# Reshaping an antibody against a mycobacterial TPM domain

The target was a TPM domain-containing protein from Mycobacterium, possibly just one domain of the full protein.

Target sequence: MLSPDERREVERALAALRDGRGIRLWVVYVKDFGGLKPFRWAEDTMRANGFGETDAILAVATEDRTFSFRVPGAAINGTGIDVETIRRDGIGPAVARREWPRAAIAAARGLNMTPG

The binder was an antibody Fv, with its heavy and light chains each numbered sequentially.

Starting design: VH: QVQLQQSDAELVKPGASVKISCKASGYPVTSYYIHWVKQKPEQGLEWIGYILIKSGNTKYNEKFKGKATLTADKSSSTAYMQLNSLTSEDSAVYFCKMSFQAYWGQGTTLTVSS VL: DIVMTQSQKFMSTSLGNRVSVTCKASQNVYYFLAWFQQKPGQSPKTLIYSASKRASGVPDRFTGSGSGTDFTLTINNVQSEDLAEYFCQQAFSETLTFGGGTKLEIK

Co-folded model of the target and the binder:
Amino acid sequence: MLSPDERREVERALAALRDGRGIRLWVVYVKDFGGLKPFRWAEDTMRANGFGETDAILAVATEDRTFSFRVPGAAINGTGIDVETIRRDGIGPAVARREWPRAAIAAARGLNMTPG
Amino acid sequence: QVQLQQSDAELVKPGASVKISCKASGYPVTSYYIHWVKQKPEQGLEWIGYILIKSGNTKYNEKFKGKATLTADKSSSTAYMQLNSLTSEDSAVYFCKMSFQAYWGQGTTLTVSS
Amino acid sequence: DIVMTQSQKFMSTSLGNRVSVTCKASQNVYYFLAWFQQKPGQSPKTLIYSASKRASGVPDRFTGSGSGTDFTLTINNVQSEDLAEYFCQQAFSETLTFGGGTKLEIK
Repeated sequence: MLSPDERREVERALAALRDGRGIRLWVVYVKDFGGLKPFRWAEDTMRANGFGETDAILAVATEDRTFSFRVPGAAINGTGIDVETIRRDGIGPAVARREWPRAAIAAARGLNMTPG
Repeated sequence: QVQLQQSDAELVKPGASVKISCKASGYPVTSYYIHWVKQKPEQGLEWIGYILIKSGNTKYNEKFKGKATLTADKSSSTAYMQLNSLTSEDSAVYFCKMSFQAYWGQGTTLTVSS
Repeated sequence: DIVMTQSQKFMSTSLGNRVSVTCKASQNVYYFLAWFQQKPGQSPKTLIYSASKRASGVPDRFTGSGSGTDFTLTINNVQSEDLAEYFCQQAFSETLTFGGGTKLEIK
């Protein structure tokens, strides 16, 4: 469950990403993906909602503990951001542990990191 | 590429206030959270708070509420930290740093001495 | 707040040796862990970000490992310029927290 503090922290992380990188990260929690593969569900949702070149999505199926994290190449080209690291080491572990707000924070923080 | 340039060292008397600056420059400079960190001699690093230069939005460590006030000037890309009612416990080196980035300011030494 | 603990305050070694500096987080910070080097009289310098990735210009004798709550900075082939204090910092929370530091002395 999202506490009020957790909800505010997620919202601040999403705002910081928007301000810092110009990326709008959409976070969607659903019960399941209705039989669709996570990647297809996310792509269909992006298309249906007219996502632009800097719109990313984190879709999480909470009962299945699966997710899709889709980041347009244009949003991160030249940044050195490793989206697979974000999936494997941030979002995946959070989803597996049913830590729903932390999955969103890991996605937003990962996209807003500057490789040093 | 990116630089955080802090104001010079300060020597002040107890009870006074001081305002330390942190100017962000370099490519790219758009919207950055600037964090402030305190380091006393032979002690660790202590987070004070952050400010988003673009909006002026802040968050403080509860320990520093009332002691520190964070402000910013968007036109000059400069963050400020004012420390009030100074005591010897406020004597430290103060750093600014960018959120999630590798960039640290050079530090500003504050000495509070009677 | 997420507490970062560096259990060793001081370490002493000789040139060419390998040393390991440890850092424990009070809760899962995933891979959002950085290591800083601070030489006397200087500001901190980032060595490692994302738990294991070296910052630009950092020699490959510095390596970071770990995830979740247990992290290690390893310095291979210690050089005289490695005389410094080493701090960990978690970057998972917006409220930054730092380890207490580990001072490395070279005999």

The site was mostly helical. It took in the target's Arg12 to Gly20, a stretch from Asp82 through Arg102 to Asn112, and the tail from Met113 to Gly116. Each candidate was built from the working design, the best up to that point, and compared with it. All structures and binding effects here were computed, and none was tested experimentally.

## Heavy Y33N and light S56F/F92W

Heavy Tyr33 rested against target Ala16, and light Ser56 shared a backbone hydrogen bond with target Gly116. Light Phe92, in CDR-L3, lay against the target's Arg102, Ile105 and Ala106 and hydrogen-bonded through its backbone to Arg109.

Replacing all three was predicted to be severely damaging. The complex could not be modelled reliably, and no single substitution could be blamed.

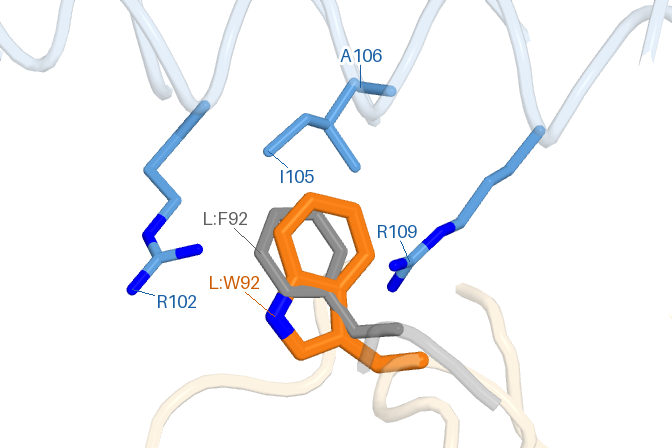
Light F92W beside target Arg102, Ile105, Ala106 and Arg109, with the old side chain gray, the new one orange and the target blue. Each close-up shows one of several predicted models, with close polar atoms joined by dashes; the description keeps to bonds found in a majority of the models.

## Heavy Y50L

Heavy Tyr50, in CDR-H2, only grazed target Arg12. With leucine there, computed binding went down sharply.

No dependable binding arrangement emerged. So faint a contact did not explain the loss, though the ring may have supported neighbouring loops.

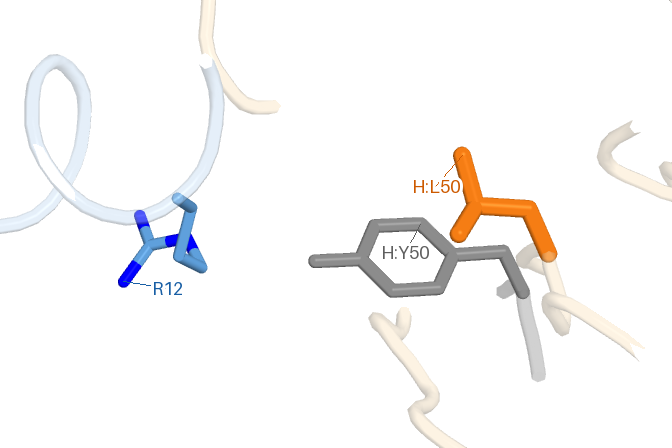
Heavy Y50L near target Arg12, overlaid on the earlier design's pose.

## Light F92Q

This candidate changed only light Phe92, the ring against target Arg102, Ile105 and Ala106. The glutamine variant was a far poorer predicted binder.

Its placement on the target was uncertain. A flexible, polar amide was probably a poor cover for a patch made of isoleucine, alanine and the hydrocarbon stem of arginine.

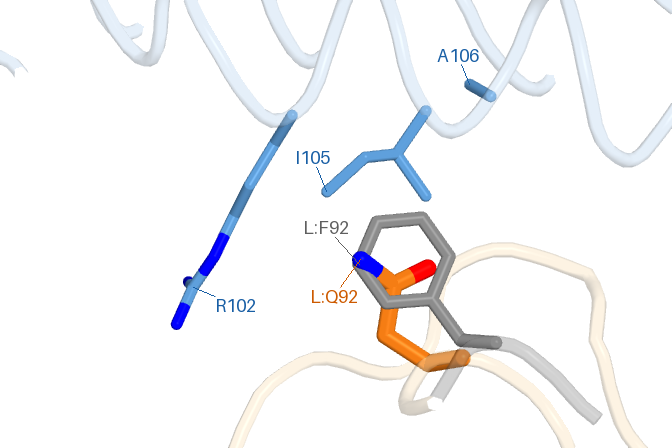
Light F92Q with target Arg102, Ile105 and Ala106, overlaid on the earlier pose.

## Heavy Y33R

Arginine replaced heavy Tyr33, the CDR-H1 residue touching target Ala16. The modelled interface deteriorated badly.

No trustworthy complex remained to inspect. Plausibly, a positive charge was unwelcome near the target's Arg12 and Arg109, and a flexible chain could not stand in for the ring.

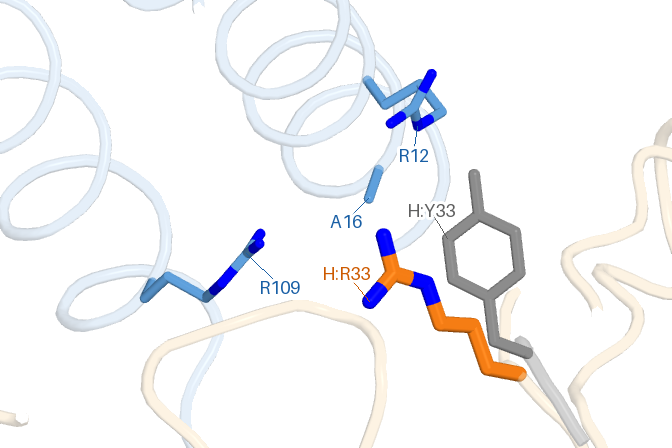
Heavy Y33R among target Arg12, Ala16 and Arg109, overlaid on the earlier pose.

## Heavy F100Y

Heavy Phe100, in CDR-H3, leaned on target Arg109, and tyrosine added just a hydroxyl to it. Computed binding fell steeply.

The antibody no longer had a well-defined position. The longer side chain may have lacked room, but that remained a guess.

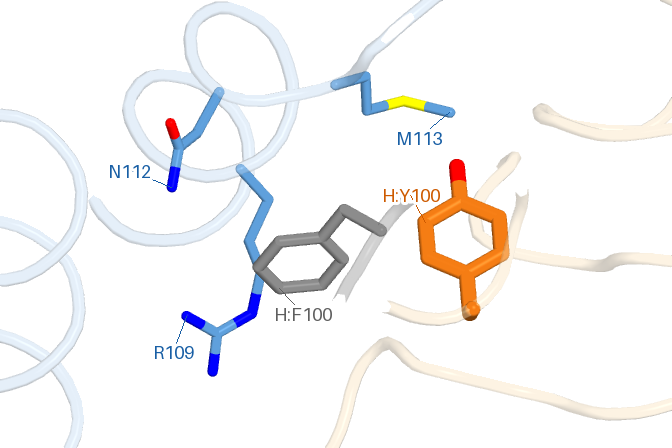
Heavy F100Y with target Arg109, Asn112 and Met113, overlaid on the earlier pose.

## Heavy Q101N and light Y49W/S50W

All three positions faced the target's tail. Heavy Gln101 touched and hydrogen-bonded to Thr114, the framework residue light Tyr49 lay against Pro115 and Gly116, and light Ser50 brushed Met113.

This combination was predicted to be highly damaging, and it gave no credible complex. Two tryptophans could have crowded the tail, or the shorter asparagine could have fallen short of its partner.

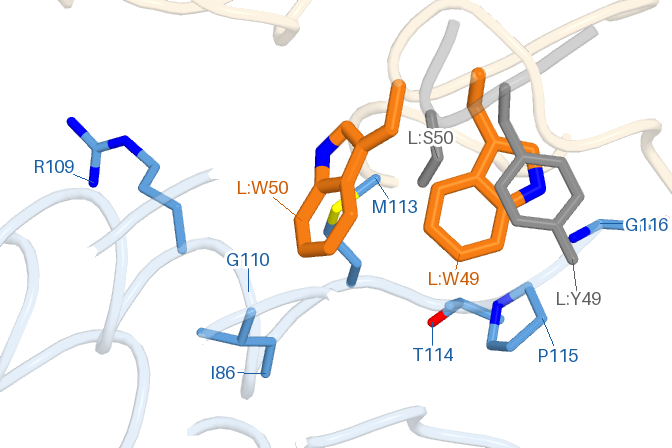
Light Y49W/S50W near target Ile86, Arg109, Gly110 and Met113 to Gly116, overlaid on the earlier pose.

## Heavy S31L/A102L and light Y31N

Heavy Ser31 met target Asp19, and heavy Ala102 just reached target Gly116. Light Tyr31, in CDR-L1, covered the target's Thr85, Asp89 and Gly90.

The result was a much poorer predicted binder, with an unresolved binding mode. Losing the aromatic cover was one possible cause, inseparable from the bulk of the added leucines.

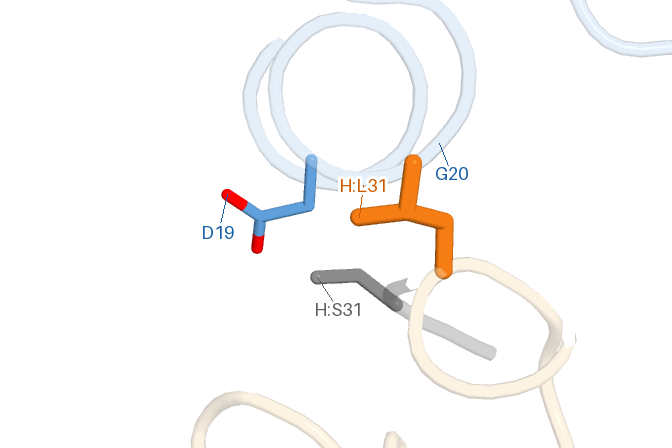
Heavy S31L beside target Asp19 and Gly20, overlaid on the earlier pose.

## Light Y31F

Here light Tyr31, over target Thr85, Asp89 and Gly90, lost only its hydroxyl. The modelled interface improved, and this candidate became the working design.

Light Phe31 kept those contacts and added the target's Ile86 and Met113, while heavy Tyr32 came to rest on target Thr114. In this background, the less polar ring apparently settled more fully against the hydrophobic side chains.

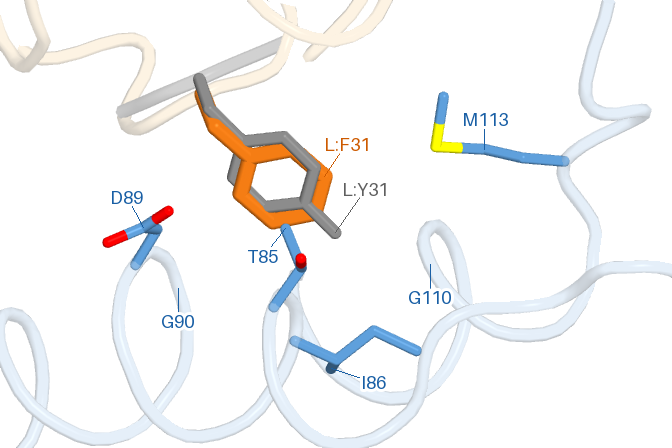
Light Y31F with target Thr85, Ile86, Asp89, Gly90, Gly110 and Met113.

## Heavy S31A/Y32A and light Y30H

Heavy Ser31 now touched target Gly20, and heavy Tyr32 touched target Thr114. Light Tyr30 spread over the target's Gly90, Pro93, Ala94 and Arg102 and hydrogen-bonded to Glu99.

Computed binding dropped heavily, leaving the antibody's position in doubt. Histidine may have been too short to cover that surface and reach the glutamate, although the alanines could also have contributed.

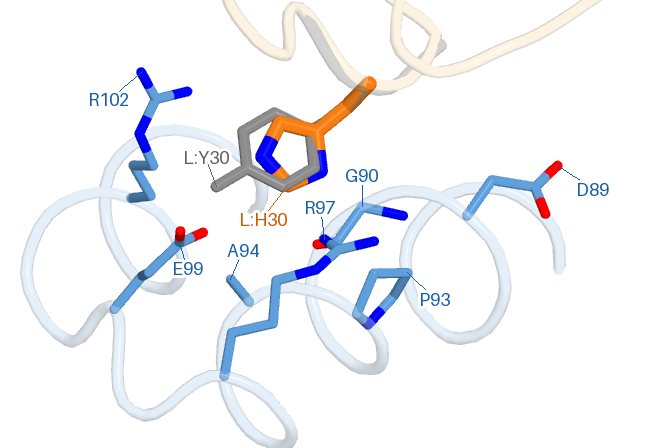
Light Y30H amid target Asp89, Gly90, Pro93, Ala94, Arg97, Glu99 and Arg102.

## Heavy F100D

In the working design, heavy Phe100 lay against target Met113. Exchanging it for aspartate was predicted to be advantageous, and the substitution was carried forward alongside light Y31F.

Heavy Asp100 only skimmed target Thr114, and heavy Tyr32 lost its contact with that residue, so direct contacts did not explain the gain. A smaller side chain may have eased crowding, and a negative charge may have suited the nearby target Arg109, though no salt bridge appeared. Either idea would fit the earlier result with tyrosine.

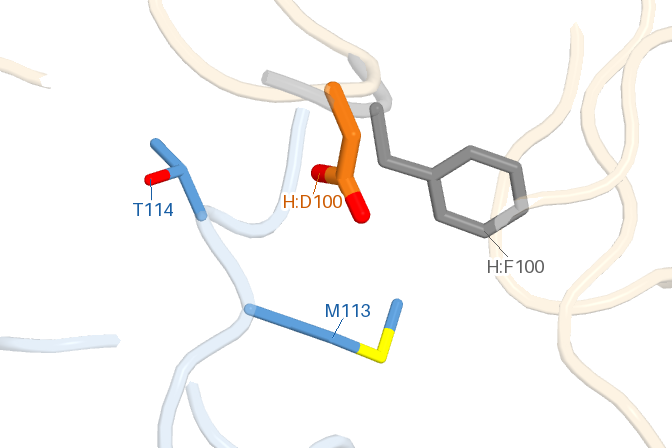
Heavy F100D beside target Met113 and Thr114.

## Light A55T

Light Ala55, in CDR-L2, sat at the very edge of target Gly116. Threonine was predicted to be tolerated, with binding essentially unchanged, and it was not kept.

Light Thr55 made fuller contact with the glycine, and heavy Ser99 gained a hydrogen bond to target Thr114. Extra contact with a possibly mobile chain end seemed to be worth little.

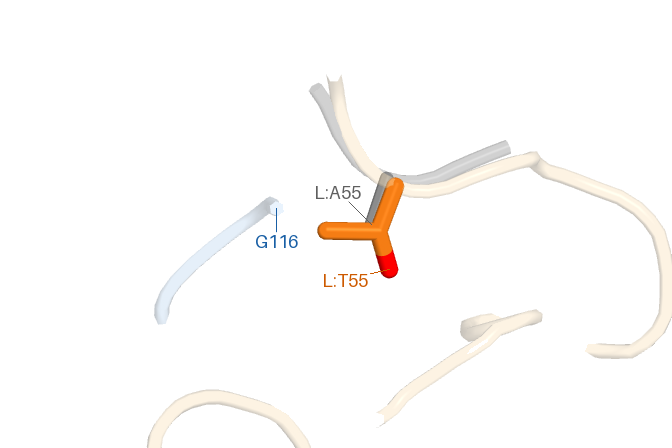
Light A55T next to target Gly116.

## Light K53F

Light Lys53, also in CDR-L2, formed a salt bridge with target Asp82 and lay against both it and Thr85. Phenylalanine made for a far poorer predicted binder.

The complex lost its definition. The likely reason was that a nonpolar ring left the target's aspartate without its positive partner.

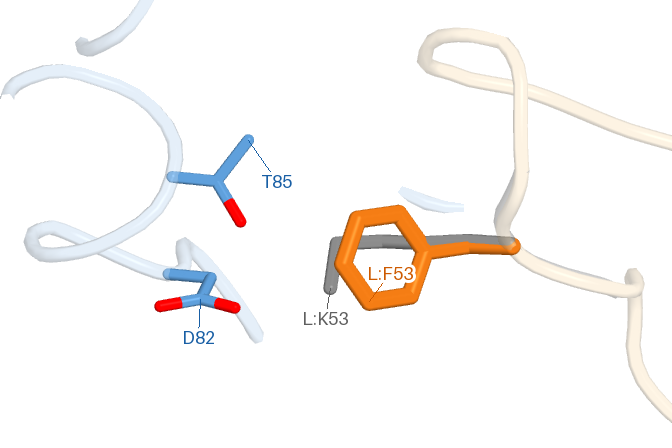
Light K53F with target Asp82 and Thr85, overlaid on the earlier pose.

## Light F92I

Isoleucine offered a branched hydrophobic replacement for light Phe92, which still covered target Arg102, Ile105 and Ala106. The modelled interface deteriorated greatly.

Light Ile92 kept the backbone hydrogen bond to target Arg109 but lost the packing. Elsewhere, heavy Ser31 and heavy Tyr33 lost hydrogen bonds to the backbones of target Gly20 and Ala16, respectively, and heavy Lys59 came close to the like-charged target Arg12. Together with the glutamine result, this suggested that the patch needed the ring's shape and reach as well as its hydrophobicity.

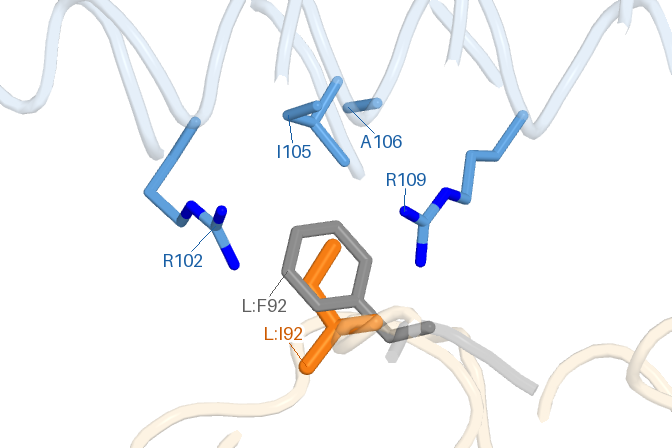
Light F92I with target Arg102, Ile105, Ala106 and Arg109.

## Heavy Y33R in the current background

Arginine again replaced heavy Tyr33, which by now hydrogen-bonded to the backbone of target Ala16. Computed binding went down by a wide margin.

As before, no reliable complex was found. Arginine can donate hydrogen bonds, but its geometry and charge seemed ill-suited here in both backgrounds.

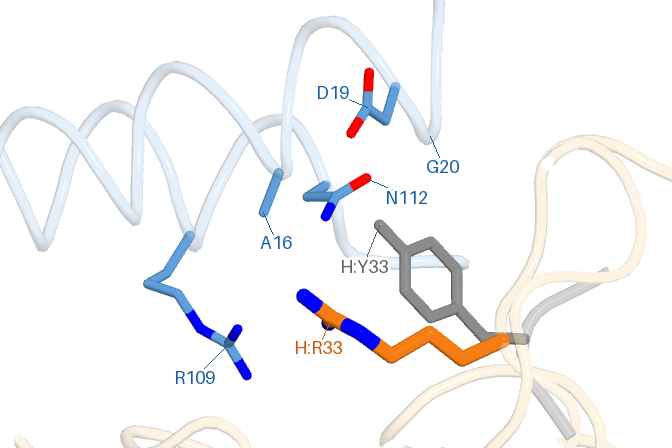
Heavy Y33R among target Ala16, Asp19, Gly20, Arg109 and Asn112.

## Light S50L/S56T/F92Y

Light Ser50 brushed target Met113, and light Ser56 had its backbone bond to target Gly116. Light Phe92 held its usual place on the target's Arg102, Ile105 and Ala106.

The trio was predicted to be strongly damaging, and its binding geometry was unclear. A hydroxyl on the nonpolar patch or a leucine crowding the tail might have been responsible, but neither was tested alone.

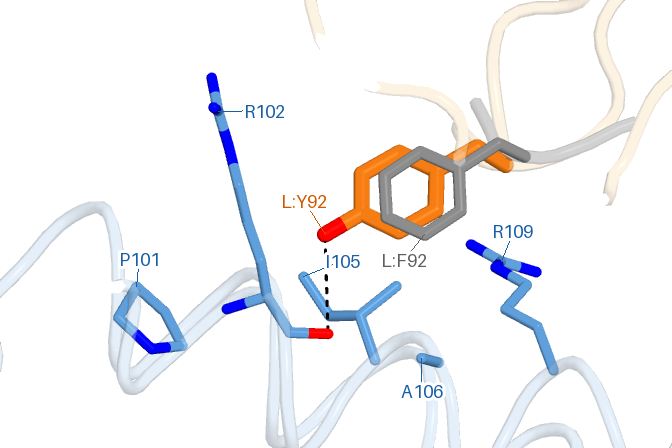
Light F92Y with target Pro101, Arg102, Ile105, Ala106 and Arg109.

## Heavy D100T/A102Y and light F31T

Heavy Asp100 and heavy Ala102 each made glancing contact with target Thr114. Light Phe31 covered the target's Thr85, Ile86, Asp89, Gly90 and Met113.

This candidate was a much poorer predicted binder and could not be placed with any certainty. It gave up a ring and a negative charge while adding bulk near the tail, any of which could have mattered.

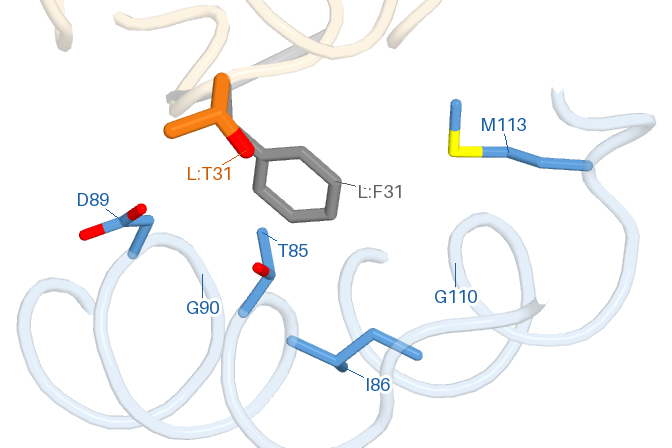
Light F31T with target Thr85, Ile86, Asp89, Gly90, Gly110 and Met113, overlaid on the earlier pose.

## Heavy Y32I and light F31Y/A91V

Heavy Tyr32 had no persistent contact with the target, and light Ala91 grazed target Arg109. Light Phe31, over the target's Thr85, Ile86, Asp89, Gly90 and Met113, reverted to tyrosine.

Computed binding went up, and all three substitutions entered the working design. Light Tyr31 kept the ring's contacts apart from Met113, which light Val91 now touched lightly along with Arg109. Heavy Ile32 stayed clear of the target, but heavy Tyr33 gained a hydrogen bond to target Asn112.

The loops may have settled differently, though no one substitution could take the credit. The earlier preference for phenylalanine either depended on its background or was outweighed here.

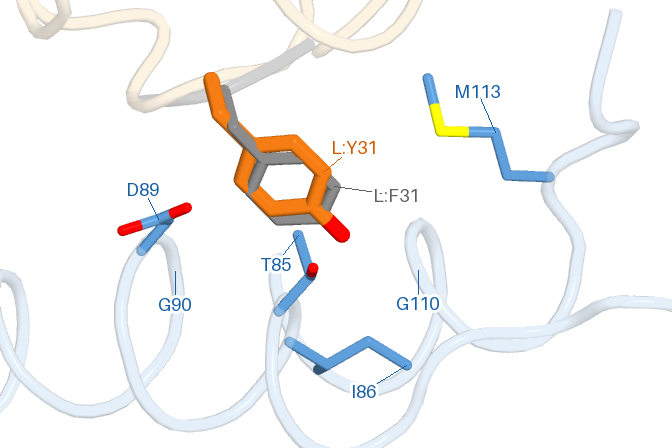
Light F31Y with target Thr85, Ile86, Asp89, Gly90, Gly110 and Met113.

## Light Y30R/Y31H/S50I

Light Tyr30 covered target Gly90, Pro93, Ala94 and Arg102 and hydrogen-bonded to Glu99. Light Tyr31 lay across target Thr85, Ile86, Asp89 and Gly90, while light Ser50 skimmed target Met113.

The modelled interface deteriorated severely, and no convincing complex formed. Replacing both tyrosines probably removed much of CDR-L1's packing surface, though the isoleucine's part was unknown.

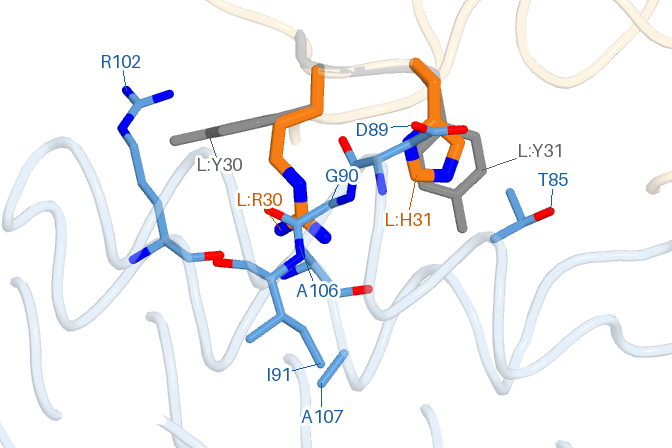
Light Y30R/Y31H near target Thr85, Asp89, Gly90, Ile91, Arg102, Ala106 and Ala107, overlaid on the earlier pose.

## The final design

The best design overall carried heavy Y32I/F100D and light A91V, with light Tyr31 restored. It was a far better predicted binder than the starting antibody, and its interface was modelled with confidence.

Final design: VH: QVQLQQSDAELVKPGASVKISCKASGYPVTSIYIHWVKQKPEQGLEWIGYILIKSGNTKYNEKFKGKATLTADKSSSTAYMQLNSLTSEDSAVYFCKMSDQAYWGQGTTLTVSS VL: DIVMTQSQKFMSTSLGNRVSVTCKASQNVYYFLAWFQQKPGQSPKTLIYSASKRASGVPDRFTGSGSGTDFTLTINNVQSEDLAEYFCQQVFSETLTFGGGTKLEIK

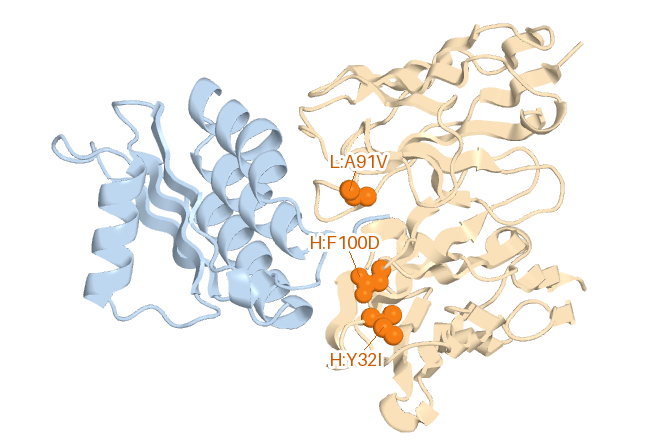
The whole final complex, with the target pale blue, the binder pale orange and side chains that differ from the start as orange spheres.

## What this target wants from a binder

The predictions favored light-chain aromatic rings laid across the target's helices. Light Phe92 on target Arg102, Ile105 and Ala106 had the clearest support, since neither glutamine nor isoleucine could replace it. Light position 31 suited phenylalanine or tyrosine. Light Tyr30 covered the patch around target Pro93 and bonded to Glu99, although it was only changed in combinations. Light Phe32, never varied, covered target Ala106, Arg109, Gly110 and Met113, and light Tyr49 met the tail.

Around those rings, the models favored matched polar partners. Light Lys53 paired with target Asp82 and hydrogen-bonded to Thr85, and heavy Tyr33 bonded to the target's Ala16 backbone and Asn112. Heavy position 100 preferred a small, acidic aspartate to either ring tried. Other contacts went untested: light Glu94 with target Arg12, light Gln27 with target Arg102, and heavy Leu52, Ser55 and Asn57 around target Asp19. Heavy Lys59 remained near target Arg12, a possible repulsion.

The predictions argued against arginine at heavy 33, phenylalanine at light 53 and leucine in place of heavy Tyr50, despite that residue's slight contact. More tentatively, because the evidence came from combined substitutions, they disfavored giving up the CDR-L1 rings or adding large side chains at light 50 and heavy 102, beside the target's tail.